Engineer: The target is a C-type lysozyme inhibitor domain-containing protein from a Rhodobacterales bacterium.

Target sequence: MLKIKISLIFFLFHLSNVVVADEHSLSTTFSCDVLRHVQVLRTVITEFDKFKFEVIVKKENIVLTDRYFYGSSNLEYLNKESENNWLASDGTNRFKLNKNYLYISRLDSVGVKSISAFCKIKKFE

Starting nanobody, numbered sequentially: QVQLQESGGGLVQAGGSLRLSCAASGSISFINAWTWYRQAPGKQREWVATMLSSGSTTYASSVEGRFTLSRDNAKNTVYLQMNSLKPEDTAVYYCNLNQGWGGYWGQGTQVTVSS

Backbone model:
Amino acid sequence: MLKIKISLIFFLFHLSNVVVADEHSLSTTFSCDVLRHVQVLRTVITEFDKFKFEVIVKKENIVLTDRYFYGSSNLEYLNKESENNWLASDGTNRFKLNKNYLYISRLDSVGVKSISAFCKIKKFE
Amino acid sequence: QVQLQESGGGLVQAGGSLRLSCAASGSISFINAWTWYRQAPGKQREWVATMLSSGSTTYASSVEGRFTLSRDNAKNTVYLQMNSLKPEDTAVYYCNLNQGWGGYWGQGTQVTVSS
Repeated sequence: MLKIKISLIFFLFHLSNVVVADEHSLSTTFSCDVLRHVQVLRTVITEFDKFKFEVIVKKENIVLTDRYFYGSSNLEYLNKESENNWLASDGTNRFKLNKNYLYISRLDSVGVKSISAFCKIKKFE
Repeated sequence: QVQLQESGGGLVQAGGSLRLSCAASGSISFINAWTWYRQAPGKQREWVATMLSSGSTTYASSVEGRFTLSRDNAKNTVYLQMNSLKPEDTAVYYCNLNQGWGGYWGQGTQVTVSS
């Protein structure tokens, strides 16, 4: 059973009177393939191996589920409603997913890391 | 969470040797690099040496030939063997673990080299 169908109908029904889509928990899971993963540490540029990971786009936040992101896996939205354009952060990490292209960066006192990835919708829930 | 425990610092005469250890505990996976930094009083923190996950090592020119990195993967520990120590090596030595998307620091260990 697709939970999205219920939310979509509910959303359309209330557009003229009450915004109700905010009262339903919707999530979209993306499967992302790393295109580039680079670190700059003391002017040394390192490119890491590519891998696959999942991103869950929820109503309230974005979740990076892979153990690779342990400790940096819960990001709060920075932007208002925007179709297929999600900006999020936890203060150290910045996340941008626009359509199918994902960019994540981390800046701390040691250096900079970045990932660019191509993401496809895996499922709606 | 990852915790780093540094040890092996102390007071040593010029020309002497010390071995520093940095042991990692907690959720250890996806190790990218181990790095030693040092900071002398009144100076900026200075890079000393890096070991990549491949085992490849690089050293600052000021320590190359005198300092050697090694590791024990079973113990999640990196070592800095410091030989032919000079007074200018006096500093607090910090370990950094670059793991997965994150990075972690130890609290530092004091090395003092007397002339």

Analyst: All structures and effects here come from computation, with none measured in an experiment.

Engineer: What does S29E/G100P do to the nanobody?

Analyst: Predicted binding is weaker, so the starting sequence remains the working design. S29 in CDR1 only grazes target R67, while G100 in CDR3 makes a backbone hydrogen bond to target K113. The variant has no reliable pose. Proline restricts the backbone and lacks an amide hydrogen, which may disturb the loop, but the substitutions cannot be judged separately.

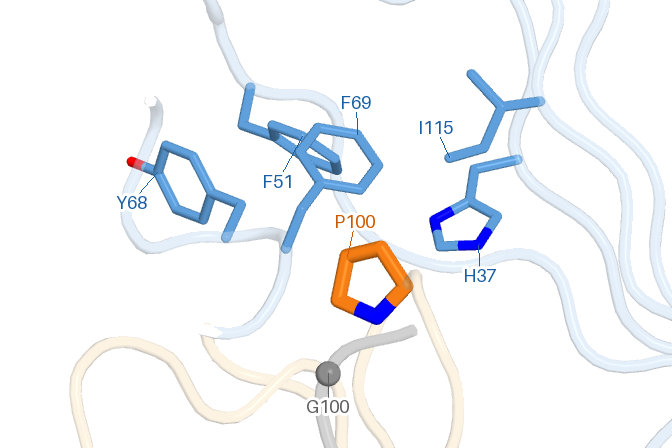
G100P near target Y68, F69 and I115, with the old side chain gray, the new one orange and target residues blue. The close-ups each come from a single predicted structure, whose polar contacts are dashed; the description keeps to bonds found in a majority of the models.

Engineer: And N32Y?

Analyst: Predicted affinity decreases sharply. N32 in CDR1 rests against target F48, and with tyrosine the binder cannot be placed with confidence. The ring may be too large for that spot.

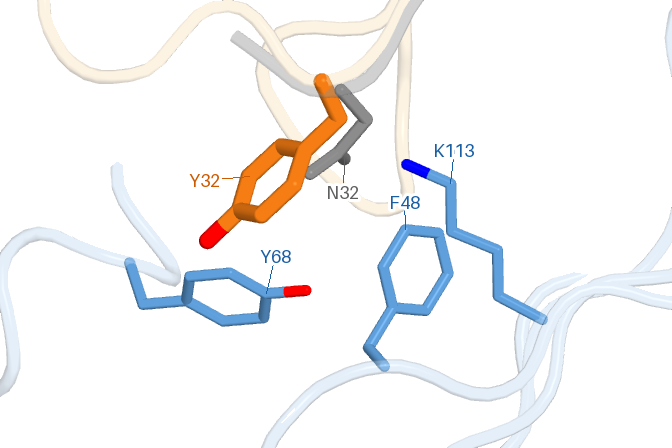
N32Y laid onto the earlier pose, with target F48, Y68 and K113.

Engineer: How does F30W/G100N fare?

Analyst: It comes out far behind in the prediction. F30 in CDR1 lies against target R67 and Y68, and G100 bonds to target K113. Both positions gain bulk, and no dependable pose emerges to show which is responsible.

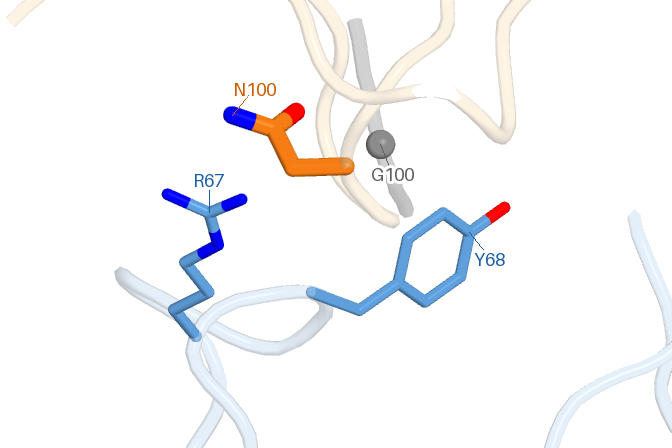
G100N beside target R67 and Y68.

Engineer: What about N98L/G102Y in CDR3?

Analyst: Predicted affinity is lower. N98 hydrogen-bonds to target Q39 and K113, and the G102 backbone also bonds to that lysine. Leucine cannot make side-chain hydrogen bonds, and tyrosine could crowd the loop. Either might matter, but the variant's placement is too uncertain to tell.

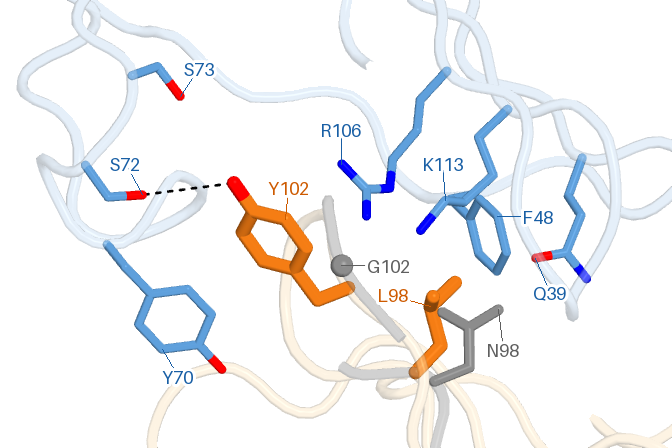
N98L/G102Y among target Q39, F48, Y70, R106 and K113.

Engineer: What happens with T50L?

Analyst: Predicted binding is stronger, and this becomes the working design. T50 in CDR2 has no consistent contact, whereas leucine reaches L41 and V44 on the target's strands. Binder L52 now meets target V44 too, and binder Y104 bonds to the backbone of target Y70. A longer, nonpolar side chain probably helps by covering that hydrophobic patch.

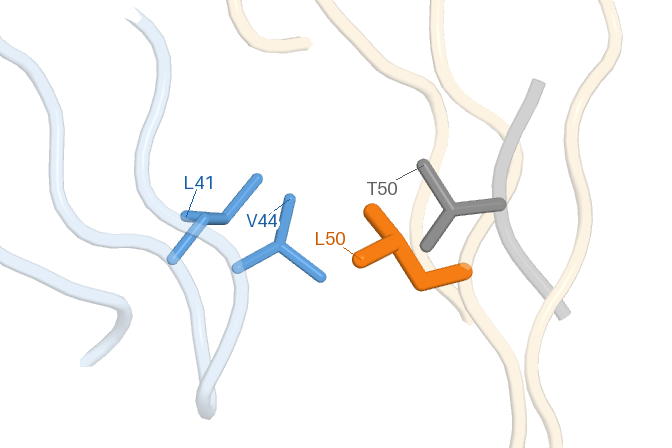
T50L with target L41 and V44.

Engineer: And N98Q/G102A on top of that?

Analyst: Predicted affinity increases, so both substitutions are carried forward. Q98 gives up the bond to target Q39 but keeps the one to K113, and nestles against target L41 and K113. A102 retains the backbone bond to target K113. Binder W101 switches a backbone bond from target K113 to R106, and binder Y104 loses its bond to target Y70. Glutamine's extra reach may help, though the gain belongs to the pair.

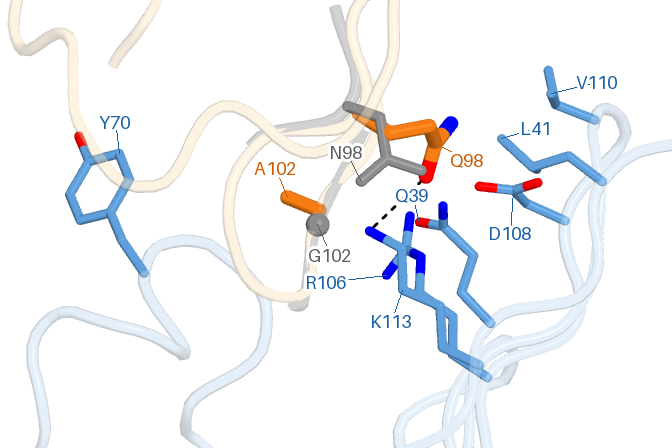
N98Q/G102A with target Q39, L41, R106 and K113.

Engineer: What is the effect of L52H/G100W?

Analyst: It is expected to reduce affinity greatly. In CDR2, residue 52 moves from target V44 to T46. W100 keeps the backbone bond to target K113 and leans on R67 and Y68, but binder F30 loses both of those partners, and binder S29 loses a hydrogen bond to target R67. The tryptophan seems to displace CDR1, although the histidine may contribute as well.

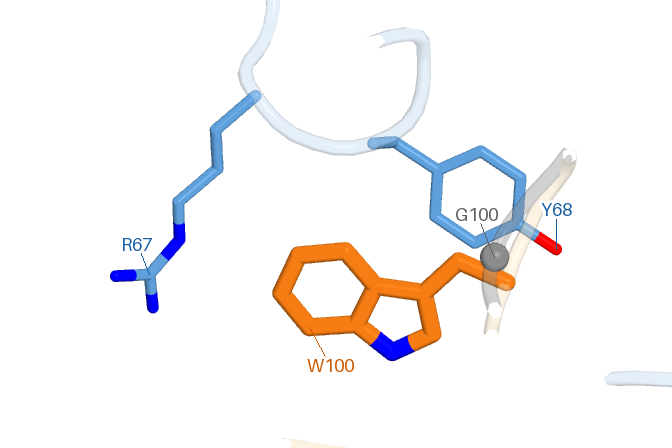
G100W with target R67 and Y68.

Engineer: How about L50Y/L52A?

Analyst: This variant comes out behind in the prediction. Y50 still covers target L41 and V44 and adds a hydrogen bond to T46, while binder W101 regains its bond to target K113. However, A52 no longer reaches target V44, and binder Q98 leaves target L41. The new bonds apparently do not make up for the lost packing.

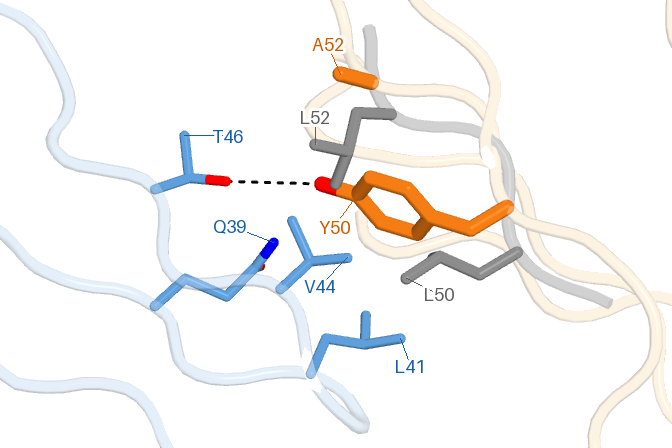
L50Y/L52A with target Q39, L41, V44 and T46.

Engineer: What does N96F/W101L give?

Analyst: Predicted binding is much weaker, with no trustworthy pose. In CDR3, N96 touches target V110, and W101 sits in a pocket formed by target H37, Y68, F69, I104 to R106 and K113 to I115. W101 also hydrogen-bonds to target N93 and pairs its backbone with that of target Y68. Leucine would probably underfill this pocket, though the larger F96 could also interfere.

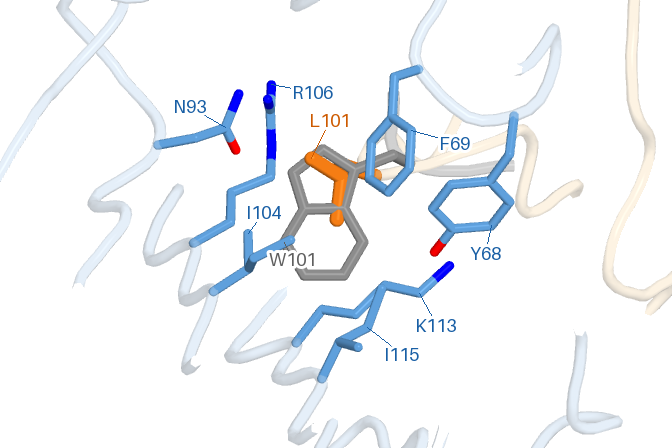
W101L with target Y68, F69, N93, I104, R106, K113 and I115.

Engineer: And N32S?

Analyst: Predicted affinity is far lower. In the working design, N32 both contacts target F48 and hydrogen-bonds to target Y68, and the serine variant finds no convincing placement. Since larger and smaller replacements both fall behind, asparagine's particular length and amide group seem to matter.

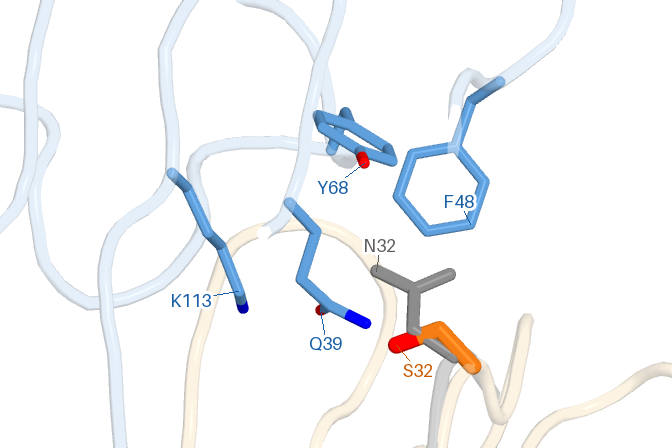
N32S laid onto the earlier pose, with target Q39, F48, Y68 and K113.

Engineer: What about Y104W in CDR3?

Analyst: Predicted affinity is essentially unchanged, and the substitution is not kept. Y104 only brushes target Y70. Tryptophan lies against target G71, and binder W101 recovers its backbone bond to target K113, but these additions bring no clear benefit.

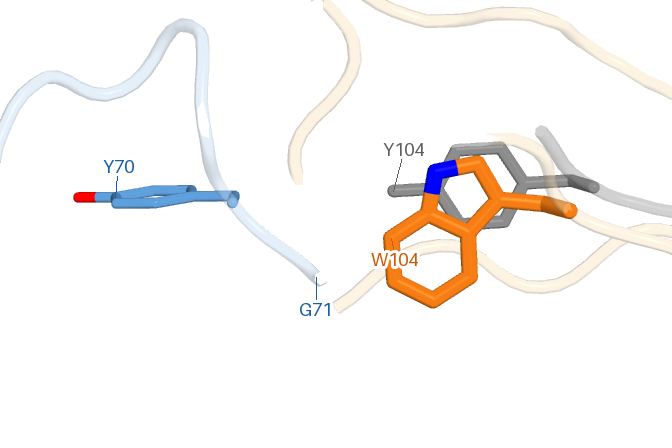
Y104W with target Y70 and G71.

Engineer: How does S27D/W101F compare?

Analyst: It falls far behind in the prediction. In CDR1, D27 turns a glancing contact with target R67 into a salt bridge. F101 keeps most of the pocket contacts but loses target H37 and the hydrogen bond to N93. Binder L52 slides from target V44 to T46, and binder N96 and Q98 lose target V110 and L41. Phenylalanine is smaller and has no indole NH, a plausible cause, though it is not tested alone.

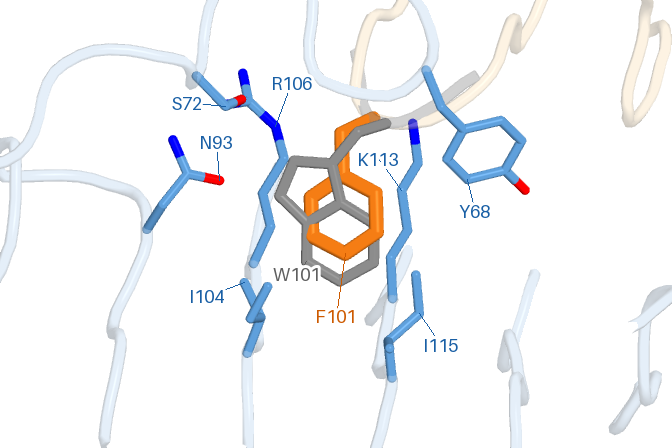
W101F with target Y68, N93, I104, R106, K113 and I115.

Engineer: And S27A/L52Q?

Analyst: Predicted affinity drops steeply. A27 loses serine's faint contact with target R67, and Q52 leaves target V44 for F48 and D49, bonding to the D49 backbone. The binder shifts and picks up other contacts, but its S29, N32 and Y37 lose target R67, F48 and V110, respectively. The long polar glutamine may favor a less suitable position.

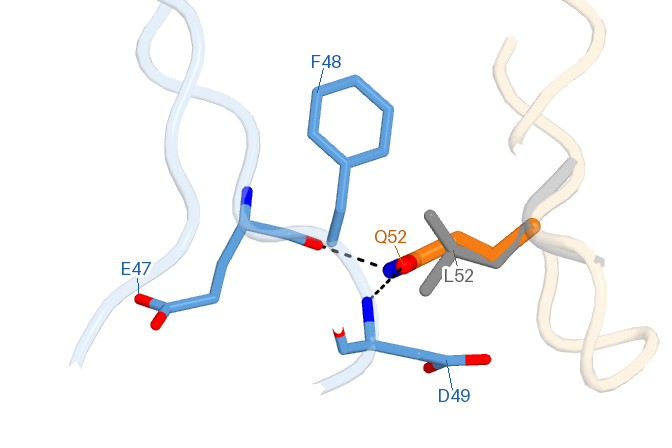
L52Q with target E47, F48 and D49, the old binder laid onto the new pose.

Engineer: What comes of S27T/F30W?

Analyst: Predicted binding stays about the same, so the working design stands. T27 skims target R67 as serine does, and W30 lies against target R67 and Y68 as phenylalanine does. Position 30 seems to accept either ring. That points toward G100N in the earlier F30W/G100N variant, although the background differs.

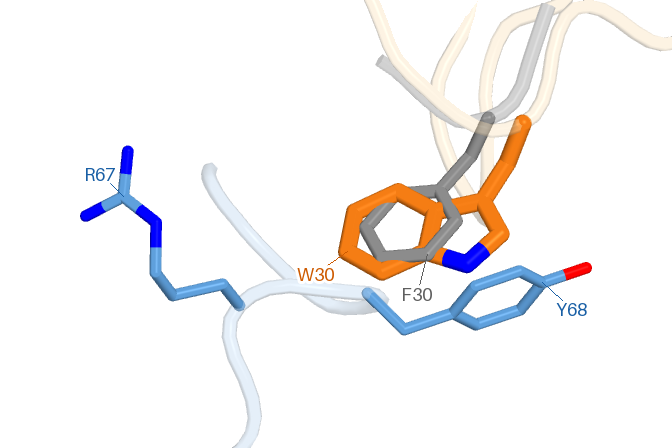
F30W with target R67 and Y68.

Engineer: What about W101Q/A102K?

Analyst: The pair is expected to reduce affinity severely, and the complex cannot be modelled reliably. Glutamine removes the ring that fills the pocket by target Y68, F69 and I104. Lysine replaces an alanine whose backbone bonds to target K113, bringing like charges close. Either could be costly.

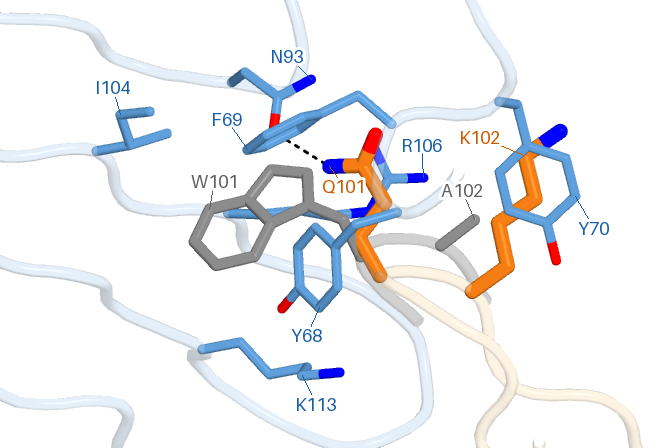
W101Q/A102K with target Y68, F69, N93, I104, R106 and K113.

Engineer: And L50Y by itself?

Analyst: Predicted affinity decreases. Leucine touches target L41 and V44, but here tyrosine keeps only V44. Binder L52 loses target V44, and binder Q98 loses target L41. Both Y50 variants trail, suggesting that the rigid ring fits less well among its neighbors than leucine.

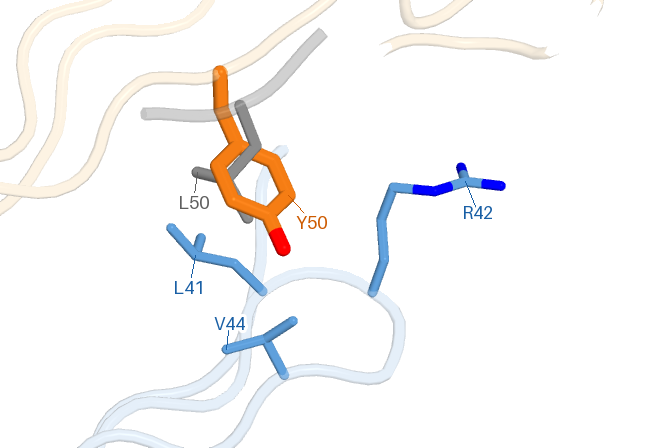
L50Y with target L41, R42 and V44.

Engineer: What does N96I do?

Analyst: Predicted binding is far weaker. Isoleucine touches target V110 just as asparagine does, but the binder shifts. Its Y37, W47 and L50 gain target L41, V44 and T46, while its Q1, S29 and Y37 lose target Y70, R67 and V110. The branched side chain may alter how CDR3 sits, so a nonpolar partner alone does not justify a nonpolar substitution.

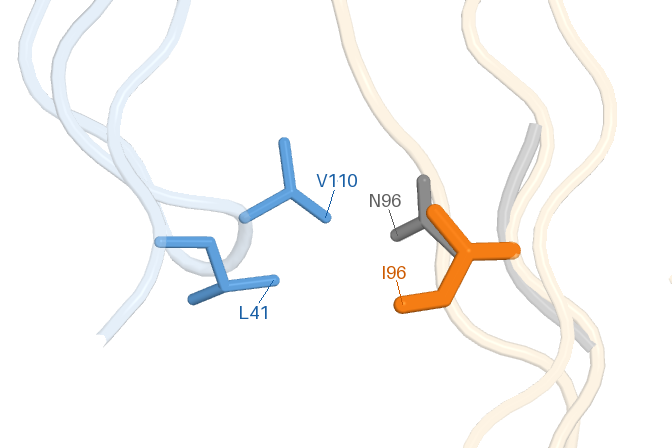
N96I with target L41 and V110, the old binder laid onto the new pose.

Engineer: How about W101S/G103R?

Analyst: Predicted affinity is much lower, and the pose is unresolved. Serine would leave the tryptophan pocket largely empty. G103 in CDR3 lightly touches target R106 and D108, where arginine would add bulk and meet both a positive and a negative charge. Their separate effects are unknown.

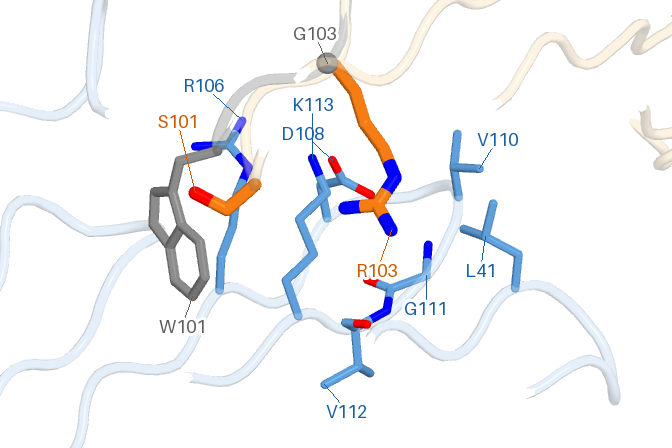
W101S/G103R laid onto the earlier pose, with target R106, D108, V110 and K113.

Engineer: And L52T/Q99S?

Analyst: It comes out ahead in the prediction and becomes the working design. T52 only grazes target V44 and T46, where leucine presses against V44, and S99 in CDR3 drops glutamine's faint contact with target K113. Elsewhere, binder Q98 trades its contact with target L41 for a hydrogen bond to D108, and binder N32 and W101 gain backbone bonds to target Q39 and K113. The smaller side chains may let their neighbors settle, but neither can be credited alone.

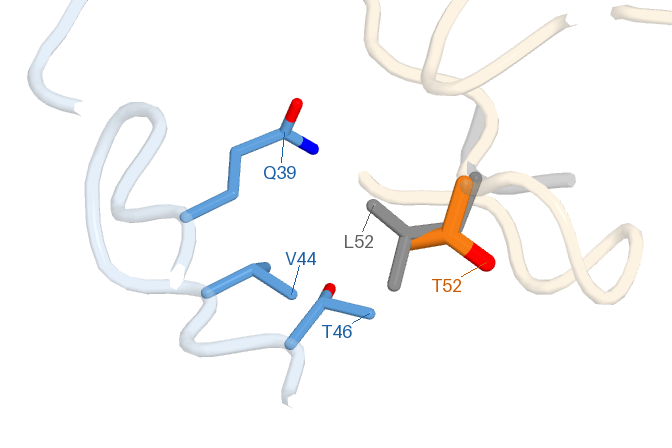
L52T with target Q39, V44 and T46.

Engineer: Which design is best overall?

Analyst: That one, carrying T50L/L52T/N98Q/Q99S/G102A. Its predicted binding is far stronger than the starting nanobody's, and its interface is modelled with confidence.

Final sequence: QVQLQESGGGLVQAGGSLRLSCAASGSISFINAWTWYRQAPGKQREWVALMTSSGSTTYASSVEGRFTLSRDNAKNTVYLQMNSLKPEDTAVYYCNLQSGWAGYWGQGTQVTVSS

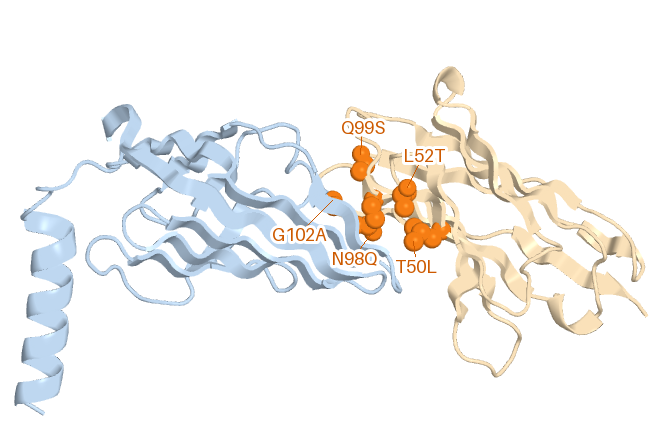
The final complex, with the target pale blue, the binder pale orange and side chains that differ from the start as orange spheres.

Engineer: What does this target want from a binder?

Analyst: The predictions favor tryptophan at binder position 101, filling the pocket around target Y68, F69, I104 and I115 and bonding to N93. Every variant replacing it falls far behind, though each carries another substitution. Around it, they favor a compact loop with G100 and A102, and Q98 bonding to target D108 and K113.

In CDR1, they favor asparagine at 32, against target F48 and Y68, and accept phenylalanine or tryptophan at 30, against target R67 and Y68. In CDR2, they favor leucine at 50 over target L41 and V44, with T52 doing well when paired with S99. Binder N96 and the framework's Y37 and W105 surround target V110, while binder Q1 and W47 meet target Y70 and R42.

The predictions argue against tyrosine at 50, isoleucine at 96 and either tyrosine or serine at 32. With less certainty, because the substitutions come in pairs, they disfavor replacing G100, bulky residues at 102 and 103, and histidine or glutamine at 52. Variants that gain a hydrogen bond or salt bridge while giving up established contacts often come out behind.